Substitutions in a minibinder against the ribonuclease VapC

The target was VapC from Pseudomonadota, a ribonuclease of the kind found in bacterial toxin-antitoxin systems.

Target sequence: MRNILVDTGAIVALIRERDSAHERVVALFASLRGTDQLITTWPVVTECAFVLELHRTAFFDWLLESRVEVVDFDLQAVRSMLEWMKGYRDRQIDFADATLVWLAAARNTDLIVTTDYRDFRTYRLPNRRAFHLLLPEA

The site was mostly helical. On the target, one side ran from H22 through V26, F29 and A30 into the L32 loop, with L14 and E17 nearby. The other ran from A58 through D61, W62 and E65 into the loop holding S66 and R67.

The 85-residue starting binder: SSRELIRIIERKDPELYATLRRLTRRFAETGDFSEYAEFLRRRGYTERAIRLVRELVKGAKNRGEIERAAAKVAVLLRQFRRRAQ

Structure prediction before any mutation:
Amino acid sequence: MRNILVDTGAIVALIRERDSAHERVVALFASLRGTDQLITTWPVVTECAFVLELHRTAFFDWLLESRVEVVDFDLQAVRSMLEWMKGYRDRQIDFADATLVWLAAARNTDLIVTTDYRDFRTYRLPNRRAFHLLLPEA
Amino acid sequence: SSRELIRIIERKDPELYATLRRLTRRFAETGDFSEYAEFLRRRGYTERAIRLVRELVKGAKNRGEIERAAAKVAVLLRQFRRRAQ
């Protein structure tokens, strides 16, 4: 079983048909194995809800029906995120991205579906490994 | 491309895709979603999932749109929870 993170851009691209990454994300989802587990965090869900204003009902229907796991976290996880962000002082790290880095470590995975290659290629997990980006760049 | 997606889904589950394409075409031709909904209910999908499928396919008119919509539905259904049979 593989744990696979999904970020805001990937979920938005899945739901919004006119997104430039839509066909690539749908094709990636088509290639997933039945034992693959999609995971994300509540800050990512919050971002999706804001971005998908016109598609909000479809987004929540998908969220409730899919086997995606939305992982909760506490302030101890936030302390870990703050420690990780210290390595990136010259950047304004998106909080949703920090929660995905934390989740990758918590679930011992480096697999992610993201449309934000520029940022995720620069991140290093707490164990110093890079993310493995599953979505082919356009 | 759309053809790439369709090829992937046909390899993974050709009978499901063929059925969804036929149901999507029938919905486009008649405006009646009842046959589609009954197929999904028999496979254990919830009314919420069925409503989402209807929204995804309701705008498909021509052959290409129907094929793309059916393939997308197949992709999403593989990820949906459903009741044990």
């Amino acid at each position: 079983m593989r744990n696979i993170l999904v970020d805001t851009g990937a979920i938005v691209a899945l739901i919004r048909e006119r997104d430039s990454a839509h066909e690539r994300v749908v094709a990636l989802f088509a290639s997933l194995r039945g034992t693959d587990q999609l995971i994300t965090t509540w800050p990512v869900v919050t971002e999706c809800a804001f971005v998908l204003e016109l598609h909000r009902t479809a987004f929540f229907d998908w969220l409730l029906e899919s086997r995606v796991e939305v992982v909760d976290f506490d302030l101890q996880a936030v302390r870990s995120m703050l420690e990780w962000m210290k390595g990136y002082r010259d950047r304004q790290i998106d909080f949703a991205d920090a929660t995905l880095v934390w989740l990758a470590a918590a679930r011992n995975t480096d697999l992610i579906v993201t449309t934000d290659y520029r940022d995720f290629r620069t991140y290093r997990l707490p164990n110093r490994r890079a993310f493995h980006l599953l979505l082919p760049e356009a | 491309s759309s053809r790439e997606l369709i090829r992937i889904i046909e390899r993974k589950d050709p009978e499901l895709y063929a059925t969804l394409r036929r149901l999507t075409r029938r919905f486009a031709e008649t405006g009646d979603f009842s046959e589609y909904a009954e197929f999904l209910r028999r496979r254990g999908y919830t009314e919420r999932a069925i409503r989402l499928v209807r929204e995804l396919v309701k705008g498909a008119k021509n052959r290409g749109e129907i094929e793309r919509a059916a393939a997308k539905v197949a992709v999403l259904l593989r990820q949906f929870r459903r009741r044990a049979q």

All structures and binding outcomes here were computational estimates, and none was measured. Each mutant was made from the running best and compared with it.

1. R81P changed a binder loop arginine that hydrogen-bonded to the backbone of target L64, E65 and S66 and lay against S66 and R67. My guess from the modelling was that it greatly weakened binding. Proline only grazed target E65 and R67, and binder I8 and I9 came away from target A30. With neither a backbone NH nor a polar side chain, proline probably could not sustain the loop's hydrogen bonds.

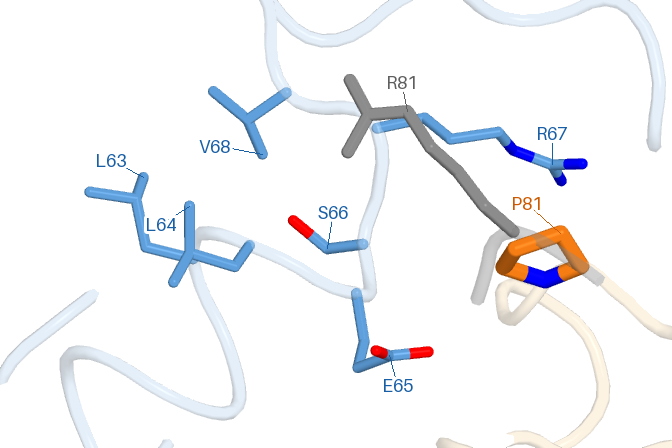
R81P beside target L64 to R67, with the old side chain gray, the new one orange and target residues blue. The close-ups each come from a single predicted structure, whose polar contacts are dashed; the text follows the consensus of the predictions, so the two can differ.

2. Q79Y replaced a helix 5 glutamine whose backbone paired with that of target R67. For predicted binding, it was about neutral. Tyrosine kept the pairing, touched target F29 and L38 and hydrogen-bonded to the F29 backbone, while binder L76 lost target L14. The main chain seemed to matter more here than the side chain.

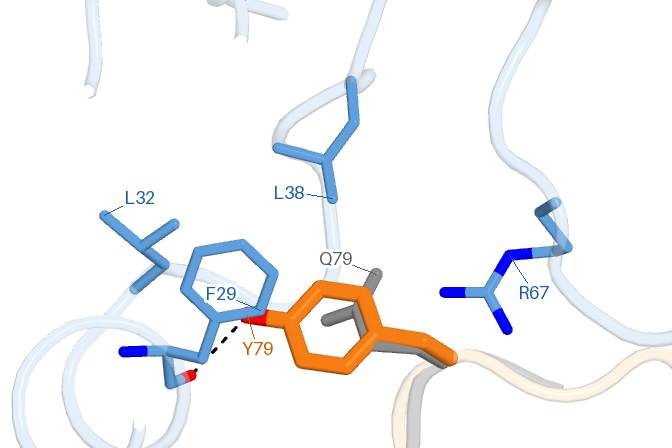
Q79Y with target F29, L32, L38 and R67.

3. T46Y changed a loop threonine that sat against target E65 and hydrogen-bonded to it. The model suggested far lower affinity than before. No reliable complex emerged, so there were no new contacts to read. Tyrosine was plausibly too long to put its hydroxyl where threonine's had been.

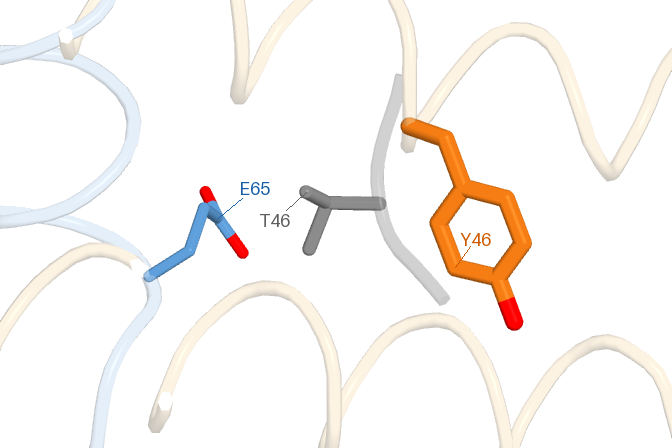
T46Y by target E65, with the mutant laid onto the earlier pose.

4. A49L enlarged a helix 4 alanine that also rested on target E65. With it, recognition was expected to deteriorate sharply. The model could not place this binder with confidence. I suspected there was too little room for leucine, whose greasy side chain would also be a poor neighbor for a carboxylate.

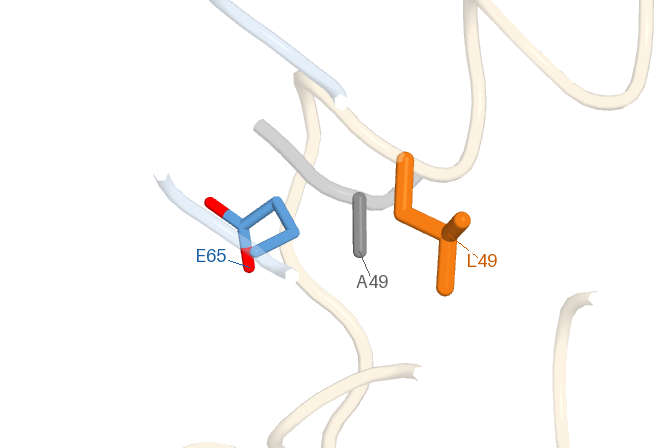
A49L next to target E65.

5. R78W replaced a helix 5 arginine that hydrogen-bonded to the backbone of target L32 and, through its own backbone, to target R67. My reading of the prediction was that it weakened binding. Only its R67 bond survived, and binder I9 and K12 lost target A30 and S31 respectively. The bulky indole may have unsettled neighboring helix 1.

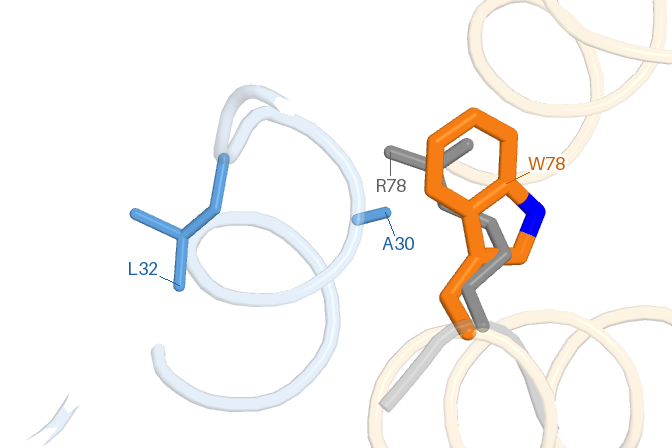
R78W near target A30 and L32.

6. L76M swapped a helix 5 leucine that touched target L14. The computed effect on binding was roughly neutral. Methionine made the same contact, as seemed reasonable for a hydrophobic side chain of similar size.

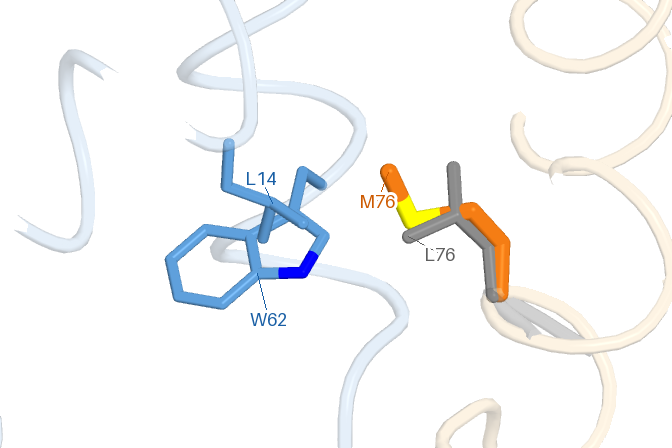
L76M with target L14 and W62.

7. S2R, I9Y and R51A came together. Binder S2 had brushed target E23, I9 had lain against target A30, and R51 had formed a salt bridge with target D61. The model put affinity far below that of the running best and gave no dependable pose. Crowding at A30 or loss of the salt bridge could have been responsible, but the substitutions were not tested separately.

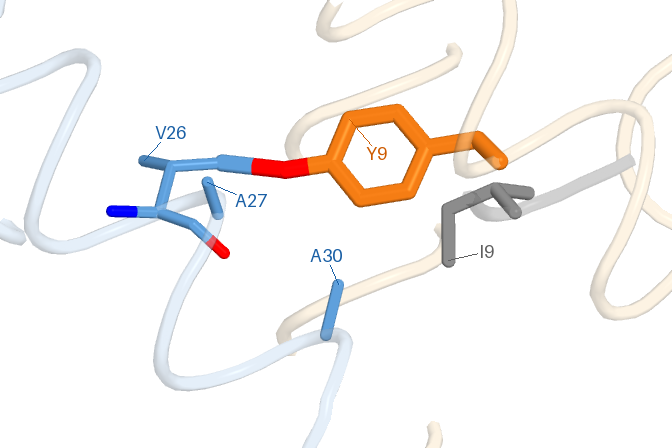
I9Y with target V26, A27 and A30.

8. S1D changed the binder's first residue, which only skimmed target E23. Recognition was predicted to improve, and this mutant became the running best. Aspartate likewise only skimmed E23, and binder L76 lost target L14, so the contacts did not explain the gain. A negative charge at the start of a helix often stabilizes it, which may have helped.

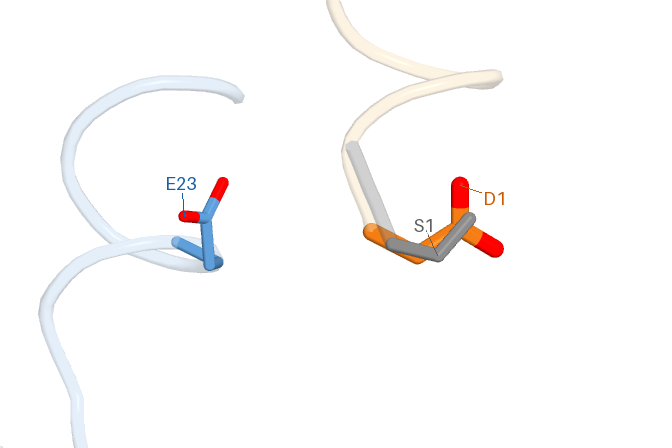
S1D near target E23.

9. K12H, R51H and R81F replaced three basic binder residues. K12 had hydrogen-bonded to the backbone of target S31 and L32, R51 had paired with target D61, and R81 had held the target's L64 to R67 stretch. My guess, going by the model, was weaker binding. Binder H12 merely touched S31, H51 had no lasting partner, and F81 lay against target W62 and E65. Binder Q79 also lost its pairing with target R67. The new nonpolar contacts apparently did not repay the lost polar ones, though no single substitution could be blamed.

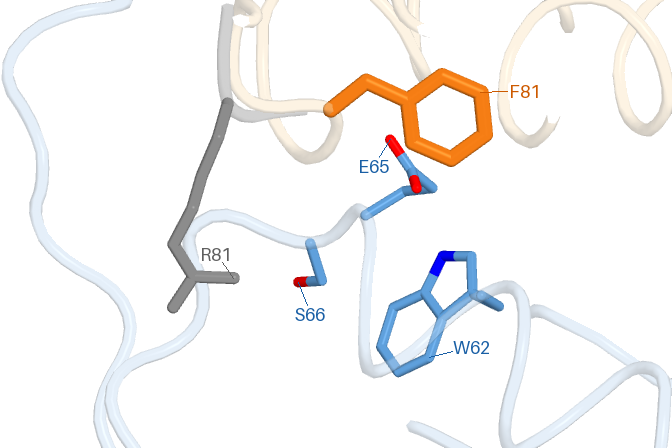
R81F with target W62, E65 and S66, with the old binder laid onto the new pose.

10. L5R, I8V and R81Y altered the binder's contacts with target V26, A30 and the L64 to R67 stretch, respectively. For predicted binding, the set was severely detrimental. No trustworthy pose was found. A charge against V26, a shorter side chain at A30 and the missing arginine at 81 were all possible causes.

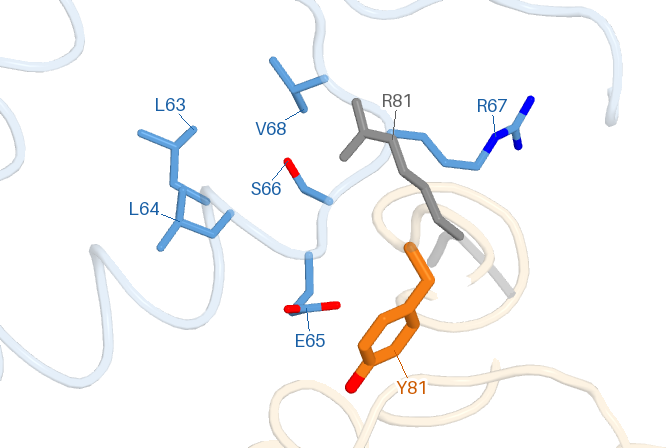
R81Y alongside target L63 to V68.

11. L5V, L52F and R81L were combined. Binder L5 had touched target V26, L52 had nestled among target A58, D61 and W62, and R81 had bonded to the target backbone around E65. The model suggested lower affinity than before. Binder V5 reached both V26 and A27, but F52 kept only W62, L81 kept only E65, and Q79 lost its pairing with target R67. As in mutant 9, the loosened backbone bonding was a likely contributor.

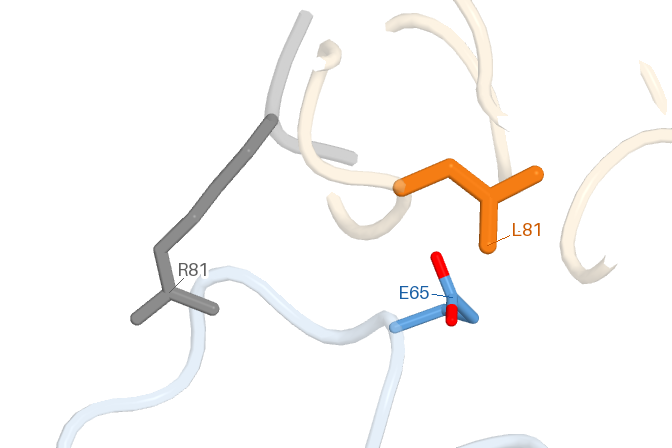
R81L by target E65, with the old binder laid onto the new pose.

12. E35A, L56M and V75T came as a set. Binder E35 and L56 had no consistent contact with the target, while V75 sat against target V26, F29 and A30. Recognition was expected to improve, and all three joined S1D in the running best. Threonine, shaped much like valine, kept the same partners, and A35 and M56 stayed off the target. Binder I8 gained target S31, L76 regained target L14, and R78 added a bond to the target A30 backbone, though K12 lost its bond to target L32. The binder may have seated better, but no one substitution could be credited.

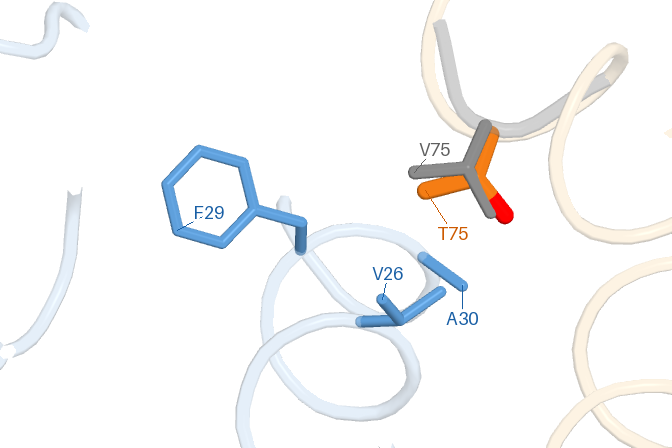
V75T against target V26, F29 and A30.

13. E55F replaced a helix 4 glutamate that had no regular partner on the target. My reading of the model was that it weakened binding a great deal. Phenylalanine touched target A58, while binder K72 lost a salt bridge to target E23. Those changes hardly explained so large a drop, though an exposed ring may have suited this edge of the interface poorly.

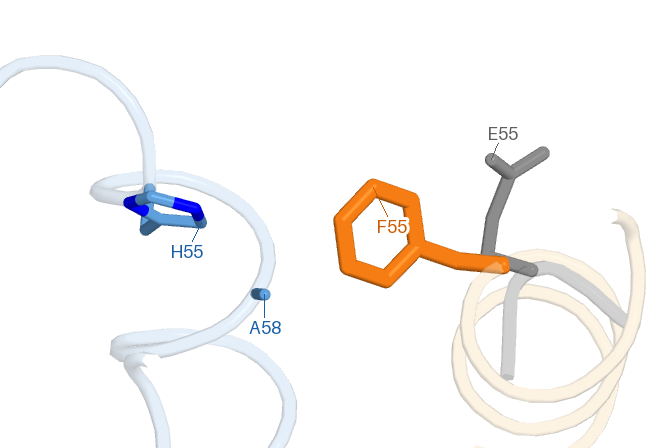
E55F near target H55 and A58.

14. R78Y changed the arginine that by then bonded to the backbone of target A30 and L32 as well as to R67. For computed binding, it was about neutral, and R78 stayed. Tyrosine kept only the R67 bond, but binder K12 moved from target S31 to the A30 and L32 backbone. That compensation, absent with tryptophan in the earlier background, may have been why this ring was tolerated.

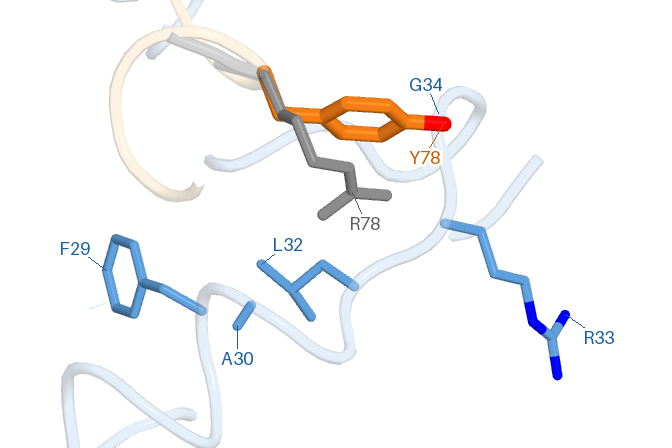
R78Y with target F29, A30 and L32 to G34.

15. Q79M revisited the glutamine whose backbone paired with target R67. The model left affinity about where it was, so the substitution was not kept. Methionine preserved the pairing and reached target L14, F29 and W62, but binder L76 lost L14 and F80 lost W62. It seemed largely to take over its neighbors' contacts.

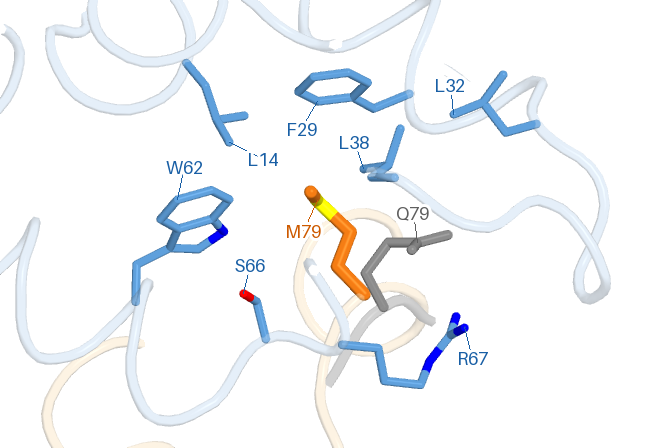
Q79M among target L14, F29, W62 and R67.

16. F80R replaced a loop phenylalanine that lay against target W62, E65 and S66 and made a backbone hydrogen bond to R67. Recognition was predicted to deteriorate badly. The model settled on no credible complex. Despite the nearby acids, this spot probably needed a nonpolar ring against W62 more than a positive charge.

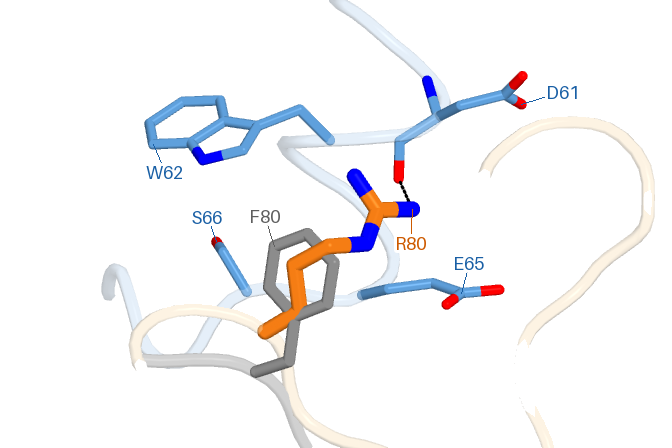
F80R with target D61, W62, E65 and S66.

17. I8L, F80Y and R81Q were made together. Binder I8 had touched target A27, A30 and S31, F80 had rested on target W62, E65 and S66, and R81 had bonded to the E65 and S66 backbone. My guess from the calculation was much weaker binding. The pose was too uncertain to interpret. Each change was fairly mild, but together they may have disturbed both sides of the site.

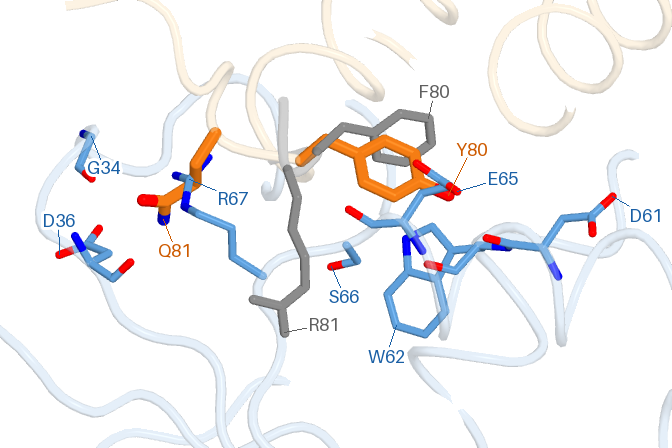
R81Q and F80Y near target W62 and E65 to R67, with the mutant laid onto the earlier pose.

18. K12H, R78M and R81W replaced binder side chains that hydrogen-bonded to the target backbone: K12 at S31, R78 at A30 and L32, and R81 at S66. For predicted binding, the combination was strongly detrimental. No convincing pose resulted. Removing all these long, charged donors at once probably left little to compensate, though their separate shares were unknown.

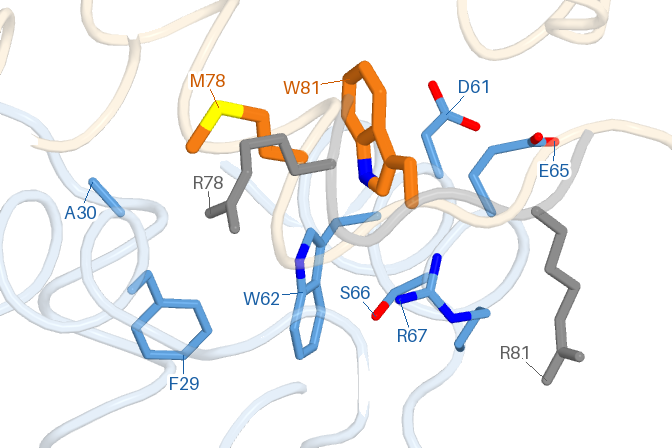
R81W and R78M near target F29, A30, W62 and E65 to R67, with the mutant laid onto the earlier pose.

The best design overall was mutant 12, carrying S1D, E35A, L56M and V75T. It had a confidently modelled interface and was predicted to bind far better than the starting binder.

Final sequence: DSRELIRIIERKDPELYATLRRLTRRFAETGDFSAYAEFLRRRGYTERAIRLVREMVKGAKNRGEIERAAAKVATLLRQFRRRAQ

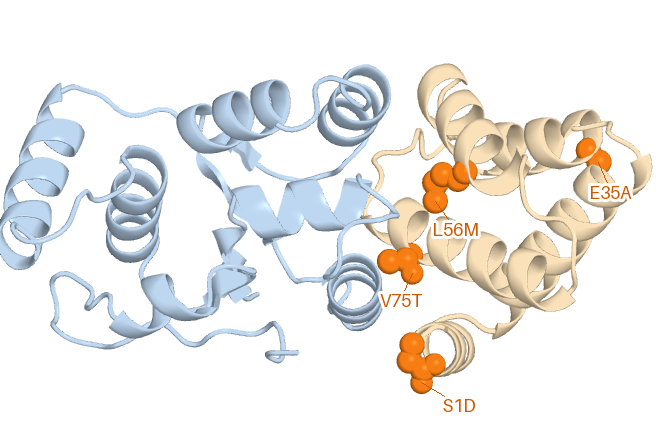
The final complex, with the target pale blue, the binder pale orange and side chains that differ from the start as orange spheres.

For this target, the predictions favored keeping the binder's F80 against target W62 and its R81 along the backbone near target E65 and S66. Every mutant that replaced either fared worse, although only F80R and R81P were tried alone. The main chain of binder residues 78 to 80 bonded to target R67, while the side chains at 76 and 79 allowed some variety without gain. Position 78 tolerated tyrosine when binder K12 took over its bonds, but tryptophan fared worse.

Beside target E65, the predictions favored small residues, threonine at binder position 46 and alanine at 49. The best design also kept binder R48, R51 and K72 opposite the target's acids, and covered its hydrophobic patches with aliphatic L5, I8, I9 and L52 and the compact T75, though none of these was tested alone. The things to avoid were bulk at 46 and 49, phenylalanine at 55, arginine at 80, proline at 81, and trading away several polar contacts at once for nonpolar ones.